The target here is the ribonuclease P protein component from a Rhodobiaceae bacterium, the protein partner of the RNA in an enzyme that trims precursor tRNA. The binder is a nanobody, a single small antibody domain that reaches its target mostly through three loops, CDR1, CDR2 and CDR3. Every structure and every binding outcome below was computed; nothing was measured.

The target sequence: MSSLIKQKNSLDKQQRIERVVKRSDFIRASKTKPIISRGIILQIFKRGNEENPRYGITVTKKIGNAIIRNRIKRRLRHAIKQLLPKYGKSGYDYILIATNEIHNLTWKDILEEIVNALEGTSE

The starting nanobody: QVQLQESGGGLVQTGGSLRLSCKASGRTEDLFQMAWSRQAPGKQREFVASILLSNDFTYYSGSVKGRFTVSRDNAKETVYLQMNDLKPEDSAVYYCAAIEKYYFAYDASDFTYWGRGTQVTVSS

Predicted starting complex, target first:
């Protein structure tokens, strides 16, 4: 009985990818050692709980105007939400920071660079 | 509110070494990252190297990686740039920089506090 119920609860609690919203949570992640990849920087903070993985995205004004920044945020949001179900760990925050090189990346490149950064954290 | 003071610049032969220092003073407790940038005549200021003050993580531009080392003395609020295997193209005014922002800074435009600079000249 308990194993079947635990399996159903795991499926019902399937990993939801939530968004980091609080500034203090971005600051907390920023104090970790960053993983630097082409066009992106990844910051990871272990919350130490079993709650869902969360993501945050930072695109500063130097990257471009509001139209450009919003497009980059959308692309990064879609990419990280696509990848965290496989690569994300419960109780972790994943902050992506766009760098200027991101203008030179295709969609495929963005996915590959994020995967490379995420796999580098497995130690 | 933060003052940065560089020292250690000078004239050195190709292949030589030089150590720069940057002392931070004033309201330094909220500094997040300190860095070195450089500017040669007629060129844009370029990022050289940085250190995160929370964990001493260092980051280098490709042109200096393997030759330059950033370190710090936390007690004295001083950041160092050890420059080895110097080349004529390393000649520039070197600037210390710092930020209080929590985003990882990766180029010169990210920094808000700047020192006055110290000249480094590498002769052939």
């Amino acid at each position: 009985m308990s194993s079947l119920i635990k399996q159903k609860n795991s499926l019902d609690k399937q990993q939801r990818i939530e968004r980091v919203v609080k500034r203090s949570d971005f600051i907390r992640a920023s104090k970790t050692k960053p993983i630097i990849s082409r066009g992106i920087i990844l910051q990871i903070f272990k919350r130490g709980n079993e709650e869902n993985p969360r993501y945050g995205i930072t695109v500063t004004k130097k990257i471009g105007n509001a139209i450009i920044r919003n497009r980059i945020k959308r692309r990064l949001r879609h990419a990280i939400k696509q990848l965290l179900p496989k690569y994300g760990k419960s109780g972790y925050d994943y902050i992506l920071i766009a760098t200027n090189e991101i203008h030179n990346l295709t969609w495929k490149d963005i996915l590959e660079e994020i995967v490379n950064a995420l796999e580098g954290t497995s130690e | 509110q933060v003052q940065l003071q560089e020292s250690g610049g000078g004239l050195v032969q190709t292949g030589g070494s030089l150590r720069l220092s940057c002392k931070a003073s004033g309201r330094t407790e909220d500094l997040f990252q300190m860095a070195w940038s450089r500017q040669a005549p007629g060129k844009q200021r370029e990022f050289v190297a940085s250190i995160l003050l929370s964990n001493d993580f260092t980051y280098y531009s490709g042109s200096v990686k393997g030759r330059f080392t950033v370190s710090r003395d936390n007690a004295k609020e001083t950041v160092y740039l050890q420059m080895n295997d110097l080349k004529p193209e390393d000649s520039a005014v070197y600037y210390c920089a710092a930020i209080e922002k929590y985003y990882f800074a990766y180029d010169a435009s990210d920094f808000t506090y700047w020192g006055r600079g110290t000249q480094v000249t590498v002769s052939s």

In the starting pose, the binder's CDR2 lies along a target stretch running from Lys31 to Ile36. Ser54 and Asn55 hydrogen-bond to the target's backbone there, while Leu52, Phe57 and Tyr59 pack on Pro34 and Ile36. CDR1 adds Phe32, which sits on the target's Ser30. CDR3 covers the most ground: Tyr102 rests on Arg23, Phe26 and Ile27, Tyr103 on Thr58 and Thr60, and Phe104 on Pro34, Ile36 and Ile41. Further along, Tyr106, Asp107 and Asp110 gather around the target's Lys62. So the surface has greasy patches, a backbone that accepts hydrogen-bonding partners, and a positive charge at one side.

What happens when the two aromatic residues at binder positions 32, in CDR1, and 106, in CDR3, change together, as Phe32Tyr + Tyr106Ile?

Result: the variant is superior by the score and becomes the running best, so both mutations carry forward. Tyr32 still packs on the target's Ser30 and adds a hydrogen bond to its backbone. Tyr106 had hydrogen bonds to Lys62 and to the backbone of Asn100; Ile106 gives those up and packs on Ile41 and Thr99 instead. Leu52 loses its contact with Pro34. The new hydroxyl at 32 and the greasy contact with Ile41 may both help, but the pair was tried together and the credit can't be divided.

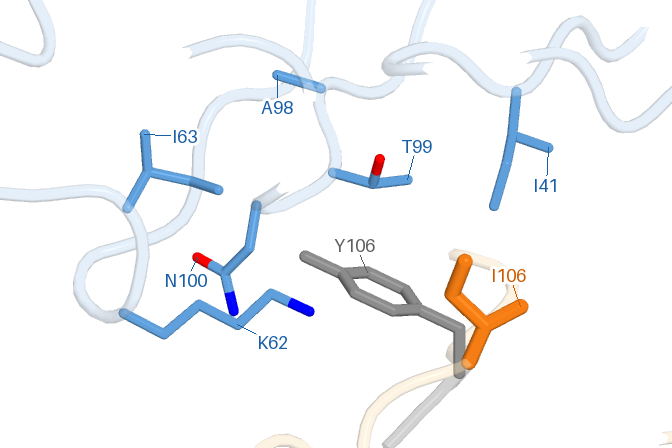
Close-up of Tyr106Ile near the target's Ile41, Lys62, Thr99 and Asn100, with the old side chain in gray, the new one in orange and the target's residues in blue. The close-ups each come from a single predicted structure, whose polar contacts are dashed; the discussion ignores those that don't recur across predictions.

Can the two phenylalanines facing Pro34 and Ile36 be altered, with Phe57Tyr in CDR2 + Phe104Leu in CDR3?

Result: this variant scores far below the running best, which stays as it was. Phe57 packs on the target's Lys33, Pro34 and Ile36; Tyr57 keeps the last two and loses Lys33. Leu104 holds on to Ile36 and Ile41 but drops Pro34. Leu52 regains Pro34, while Ile106 loses Ile41. Leucine is smaller than phenylalanine and has no ring, so it probably covers this greasy patch less fully, though the change at 57 may share the blame.

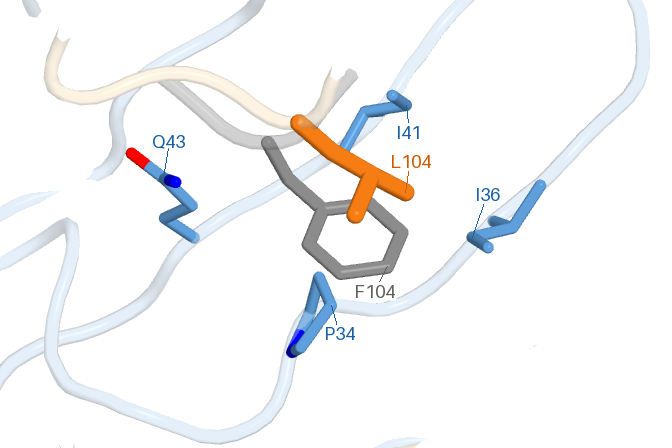
Close-up of Phe104Leu with the target's Pro34, Ile36, Ile41 and Gln43.

Does it matter which of two neighbors near the end of CDR3 carries the negative charge? Ser109Glu + Asp110Gln moves it one position along.

Result: predicted binding is improved, and both mutations join the running best. Ser109 made only marginal contact with the target's Lys62, whereas Glu109 hydrogen-bonds to Asn100. Asp110 had a salt bridge with Lys62; Gln110 gives that up, still packs on Lys62, and gains packing and a hydrogen bond at Thr60. Nearby, Asp107 picks up contacts with Asn100. A plausible reading is that the polar partners gained outweigh the one salt bridge lost.

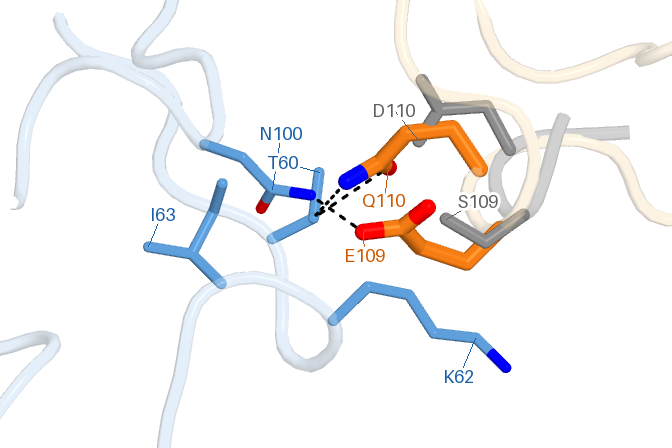
Close-up of Ser109Glu and Asp110Gln with the target's Thr60, Lys62, Ile63 and Asn100.

What follows from a broader change, Tyr59Asn in CDR2 + Lys101Asp + Tyr103Ile + Asp107Glu in CDR3?

Result: the variant ranks higher, and all four mutations are kept. Asn59 still packs on the target's Ile36, and Ile103 still packs on Thr58, Thr60 and Ile97, as the tyrosine did. Position 101 has no steady contact before or after. The clearest gain is at 107, where glutamate forms a salt bridge with Lys62 and a hydrogen bond to Asn100. Asn55 also gains packing on Lys33. Against that, Tyr32 loses a hydrogen bond to Gln43, and Phe104 and Ile106 both lose Ile41. The longer acid reaching Lys62 is a likely contributor, but no variant isolates it.

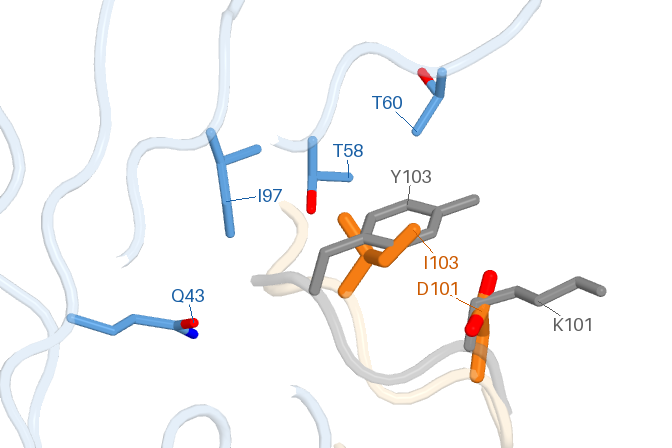
Close-up of Lys101Asp and Tyr103Ile with the target's Gln43, Thr58, Thr60 and Ile97.

Are the hydroxyl at 32 and the ring at 102 needed? The variant is Tyr32Phe in CDR1 + Tyr102Pro in CDR3.

Result: it is far less likely to bind, by the model, and the running best stands. Tyr32 hydrogen-bonds to the backbone of the target's Ser30, which phenylalanine cannot do. Tyr102 packs on Arg23, Phe26, Ile27 and Ser30. The model can't settle on a pose for the variant, so its new contacts can't be read. Proline has no aromatic ring to spread over that patch, which may be the larger loss.

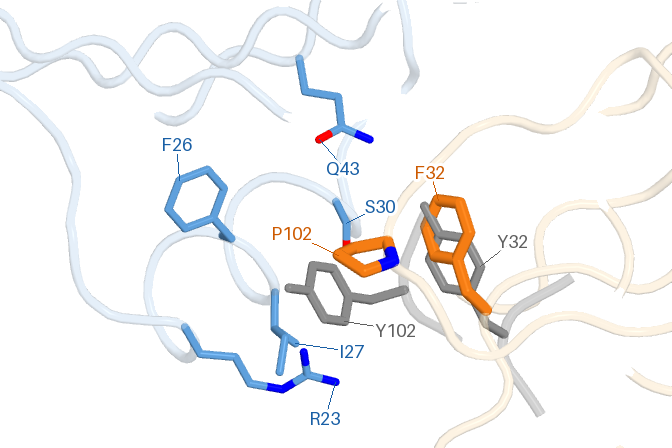
Close-up of Tyr32Phe and Tyr102Pro with the target's Arg23, Phe26, Ile27, Ser30 and Gln43.

How much side chain do positions 55 and 103 require? Asn55Ala in CDR2 + Ile103Gly in CDR3 trims both.

Result: predicted binding is greatly reduced, and neither mutation is kept. Asn55 hydrogen-bonds to the backbone of the target's Lys31 and packs on Lys33; Ile103 packs on Thr58, Thr60 and Ile97. No reliable pose emerges for the variant. Alanine can't make the side-chain hydrogen bond and glycine has no side chain to pack, so both contacts are probably lost.

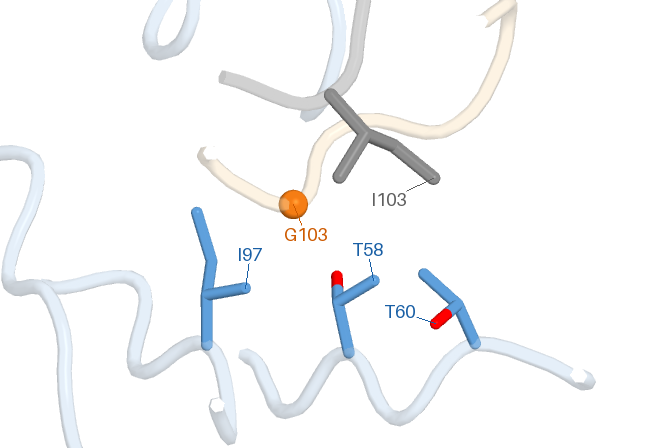
Close-up of Ile103Gly with the target's Thr58, Thr60 and Ile97.

What if proline at 102 comes with a different partner, as Tyr102Pro + Phe104Tyr, both in CDR3?

Result: the variant ranks far lower than the running best. This time the pose can be read. Pro102 only grazes the target's Arg23, Ile27, Ser30, Gln43 and Ile97, where Tyr102 had packed firmly. Tyr104 keeps Pro34 and Ile36 and adds Ile41. Tyr32 gains a hydrogen bond to Gln43, Leu52 gains Pro34, and the backbone of Glu109 hydrogen-bonds to Lys62. Elsewhere, Asn55 loses Lys33, Asn59 loses Ile36 and Ile103 loses Thr58. The missing ring at 102 is the most visible deficit, though the drop can't be pinned on it alone.

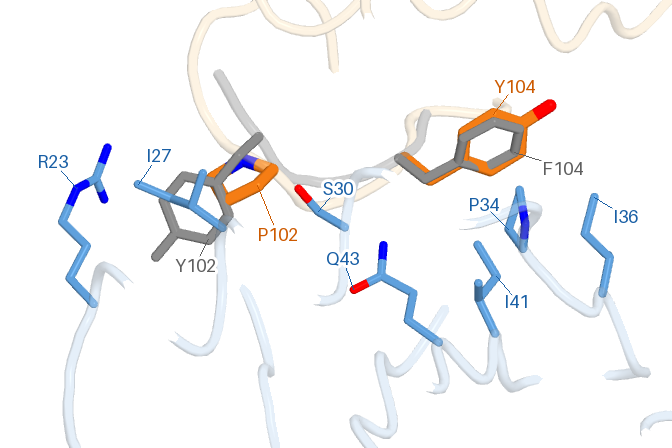
Close-up of Tyr102Pro and Phe104Tyr with the target's Arg23, Ile27, Ser30, Pro34, Ile36, Ile41 and Gln43.

Do close chemical relatives serve in CDR2, with Asn55Gln + Asn59Asp?

Result: no, by a wide margin; the variant is far inferior by the score. Asn55 hydrogen-bonds to the backbone of the target's Lys31, and Asn59 packs on Ile36. The variant gets no trustworthy pose. Glutamine carries the same amide on a longer chain, which may not fit the same space, and aspartate would set a negative charge against greasy Ile36.

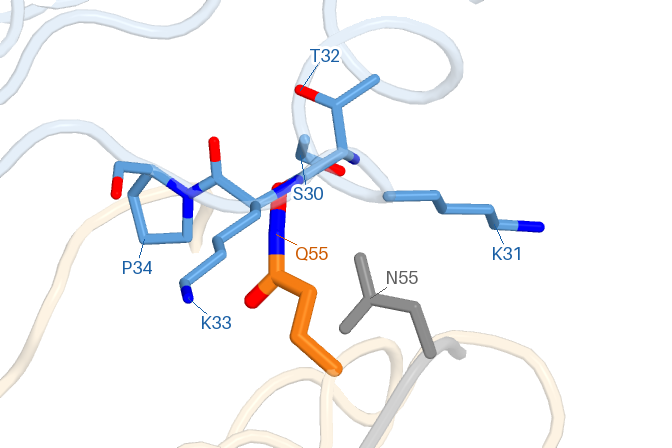
Close-up of Asn55Gln with the target's Ser30, Lys31, Thr32, Lys33 and Pro34.

How does the interface respond to changes at four contact positions, Ser54Asn in CDR2 + Tyr102Pro + Ile103Glu + Gln110Asp in CDR3?

Result: the variant scores far below the running best, which is unchanged. Ser54 hydrogen-bonds to the backbone of the target's Lys31, Tyr102 covers Arg23, Phe26, Ile27 and Ser30, Ile103 packs on Thr58, Thr60 and Ile97, and Gln110 packs on Lys62. None of the replacements is placed with confidence. Glu103 would put a charge beside greasy Ile97, a likely penalty among several possible ones.

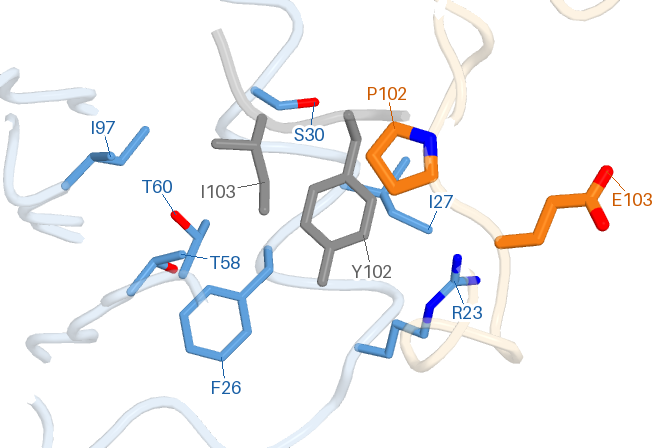
Close-up of Tyr102Pro and Ile103Glu, laid onto the earlier design's pose, with the target's Arg23, Phe26, Ile27, Ser30, Thr58, Thr60 and Ile97.

Can charged and longer polar side chains take over? Here the variant is Tyr32Glu in CDR1 + Ser54Gln in CDR2 + Tyr102Lys + Ile106Val in CDR3.

Result: it is much less likely to bind, by the model. In the running best, Tyr32 and Ser54 hold the backbone of the target's Ser30 and Lys31, Tyr102 packs around Arg23, and Ile106 packs on Thr99. The variant's own contacts remain unresolved. Lys102 would bring a positive charge toward Arg23, which is positive too, so repulsion is a reasonable suspicion. The small trim at 106 can't be judged in this company.

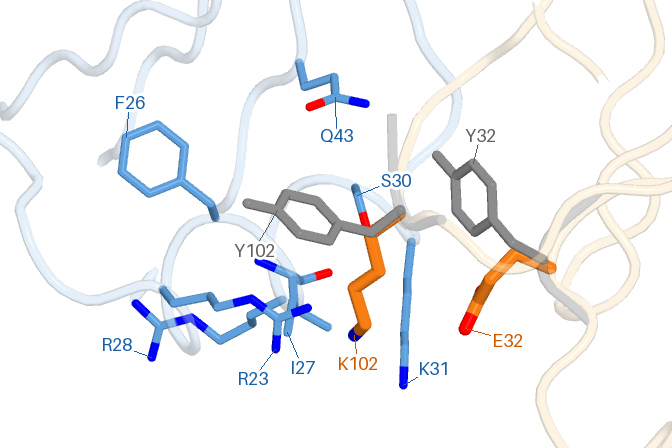
Close-up of Tyr32Glu and Tyr102Lys, laid onto the earlier design's pose, with the target's Arg23, Phe26, Ile27, Arg28, Ser30, Lys31 and Gln43.

Is a greasy side chain of any size enough at 57 and 103? Phe57Ala in CDR2 + Ile103Leu in CDR3 puts that to the test.

Result: the variant ranks far below the running best. Phe57 packs on the target's Lys33, Pro34 and Ile36, and Ile103 on Thr58, Thr60 and Ile97. The model offers no dependable pose for the replacements. Alanine is far too small to cover what phenylalanine covers, which probably matters more than swapping isoleucine for the similar leucine, but the two were not separated.

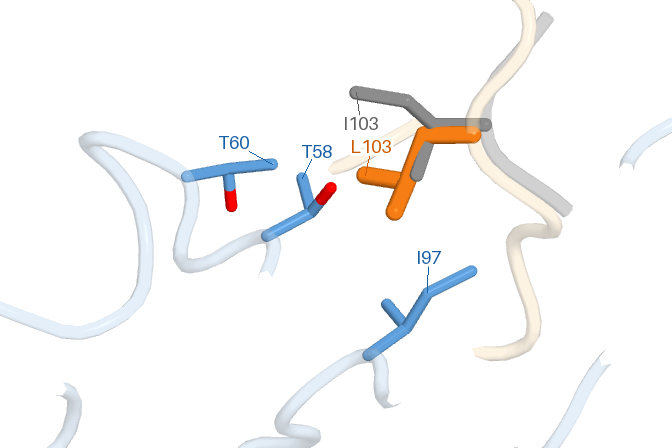
Close-up of Ile103Leu with the target's Thr58, Thr60 and Ile97.

What does the serine at 54 contribute? The variant is Ser54Gly in CDR2 + Phe104Tyr in CDR3.

Result: predicted binding is greatly reduced. Ser54 hydrogen-bonds to the backbone of the target's Lys31 and packs on that residue; Gly54 has no steady contact at all. Tyr104 keeps the packing on Pro34 and Ile36. Asn55 loses Lys33. With no side chain, glycine can't replace the hydrogen bond, which is the plainest loss, though a cost from the added hydroxyl at 104 can't be excluded.

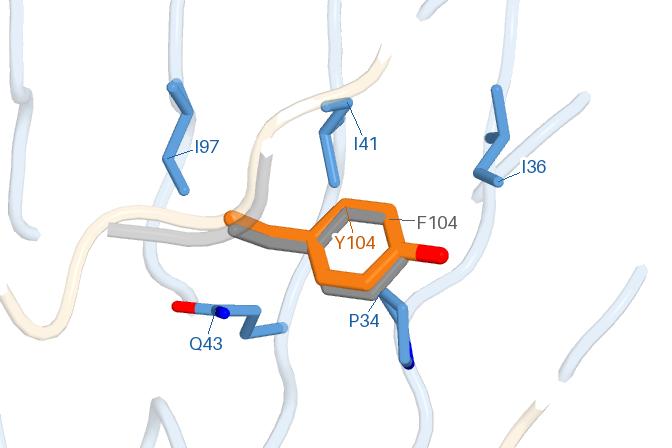
Close-up of Phe104Tyr with the target's Pro34, Ile36, Ile41, Gln43 and Ile97.

Would more greasy bulk near Ser30 and Lys31 help? Tyr32Leu in CDR1 + Ser54Phe + Asn59Asp in CDR2 + Phe104Tyr in CDR3 includes two such changes.

Result: the variant is far inferior by the score, and the running best holds. Tyr32 and Ser54 each hydrogen-bond to the target's backbone, at Ser30 and Lys31. Leucine and phenylalanine have no polar group with which to do so, and that is a likely part of the loss. The pose is too uncertain to show what Asp59 and Tyr104 do.

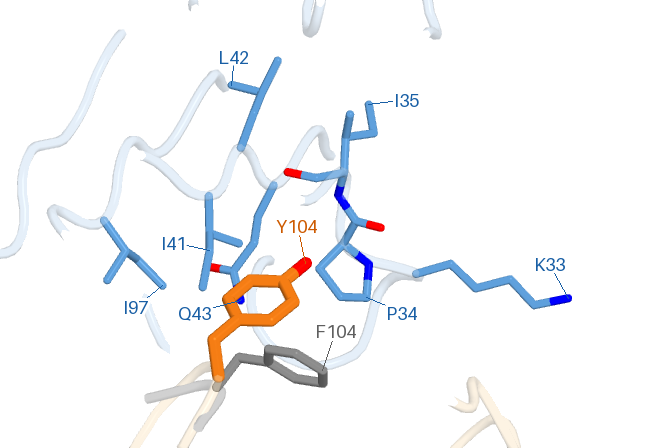
Close-up of Phe104Tyr, laid onto the earlier design's pose, with the target's Lys33, Pro34, Ile41, Gln43 and Ile97.

Can position 52, at the edge of the contact, accept a large charged residue? The variant is Leu52Arg in CDR2 + Phe104Tyr in CDR3.

Result: it scores far below the running best. Leu52 makes only light contact with the target's Ser30, Thr32 and Pro34, and Phe104 packs on Pro34 and Ile36. Neither new side chain is confidently placed. Arginine would add positive charge beside a loop that already carries Lys31 and Lys33, a probable source of trouble.

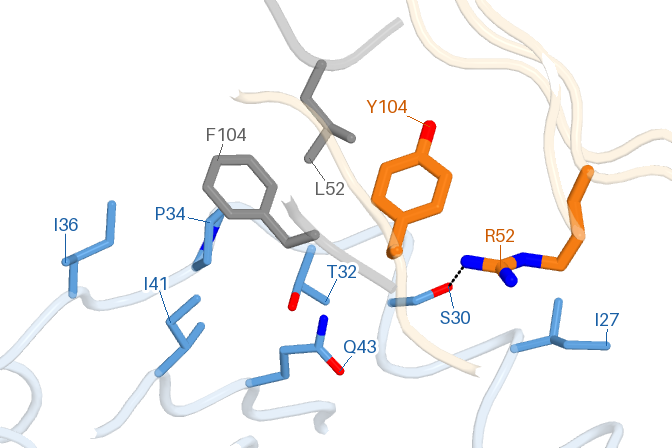
Close-up of Leu52Arg and Phe104Tyr with the target's Ile27, Ser30, Thr32, Pro34, Ile36, Ile41 and Gln43.

What if uncharged replacements go in across all three loops, as Tyr32Gln in CDR1 + Leu52Asn in CDR2 + Phe104Ile + Glu107Gln in CDR3?

Result: the variant is far less likely to bind, by the model. Tyr32 holds Ser30, Leu52 lightly touches Pro34, Phe104 packs on Pro34 and Ile36, and Glu107 has a salt bridge with the target's Lys62. The replacements have no clear pose. Glutamine is neutral, so it can't form that salt bridge, but four changes at once leave the main cause open.

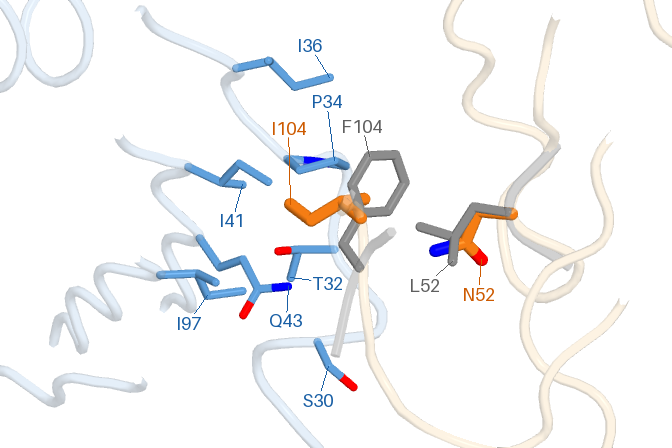
Close-up of Leu52Asn and Phe104Ile, laid onto the earlier design's pose, with the target's Ser30, Thr32, Pro34, Ile36, Ile41, Gln43 and Ile97.

Can a larger polar ring stand in for serine at 54, with Ser54His + Asn59Thr, both in CDR2?

Result: the variant ranks lower, a plain drop but not a large one, and the running best is retained. His54 still packs on the target's Lys31 but loses the hydrogen bond to its backbone. Thr59 packs on Ile36 as asparagine did. Phe104 and Ile106 gain Ile41, and Glu107 gains packing on Asn100. The lost hydrogen bond may account for the drop, yet the gains elsewhere mean the contacts don't fully explain it.

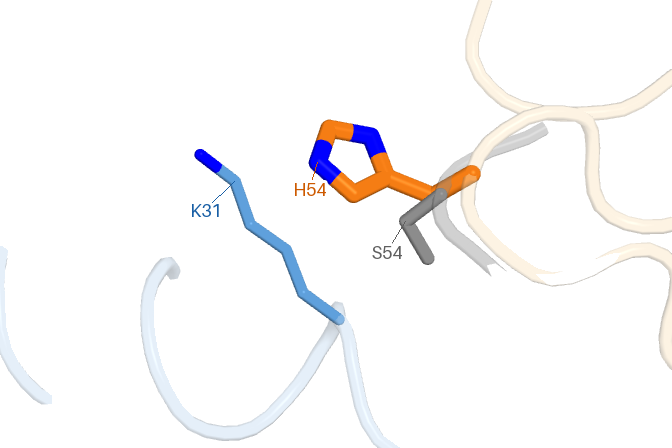
Close-up of Ser54His with the target's Lys31.

The best design overall is therefore the one that combines Phe32Tyr, Tyr106Ile, Ser109Glu, Asp110Gln, Tyr59Asn, Lys101Asp, Tyr103Ile and Asp107Glu. It scores far above the starting nanobody, and its predicted interface is confident.

The best design: QVQLQESGGGLVQTGGSLRLSCKASGRTEDLYQMAWSRQAPGKQREFVASILLSNDFTNYSGSVKGRFTVSRDNAKETVYLQMNDLKPEDSAVYYCAAIEDYIFAIEAEQFTYWGRGTQVTVSS

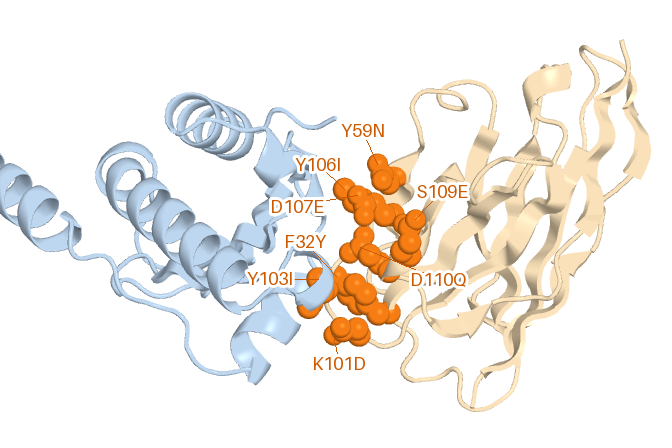
The whole final complex, with the target in pale blue, the binder in pale orange and the side chains that differ from the start as orange spheres.

What does this target want from a binder? The predictions favor small, well-matched polar side chains against the backbone at Ser30 and Lys31: tyrosine at 32, serine at 54 and asparagine at 55. Every replacement tried for Ser54 or Asn55 ranks lower, whether smaller, larger or greasy, always alongside another mutation.

They also favor aromatic rings at 57, over Lys33, Pro34 and Ile36, at 102, over Arg23, Phe26 and Ile27, and at 104, over Pro34 and Ile36. Proline and lysine at 102 do badly in every combination. At 104, leucine, isoleucine and tyrosine all accompany large drops, but tyrosine can keep the contacts, so its own cost is unknown. Light contact from leucine at 52 seems worth keeping over arginine or asparagine.

Isoleucine suits 103, against Thr58, Thr60 and Ile97, and 106, against Thr99; the evidence against leucine at 103 and valine at 106 is weak, since each came with more drastic changes. At 59, asparagine is preferred, and aspartate is best avoided. Near Lys62 and Asn100, the favored set is glutamate at 107 and 109 with glutamine at 110. The things to avoid are extra positive charge near Arg23 or the Lys31 to Lys33 loop, negative charge against the greasy patches, and trimming the side chains that cover them.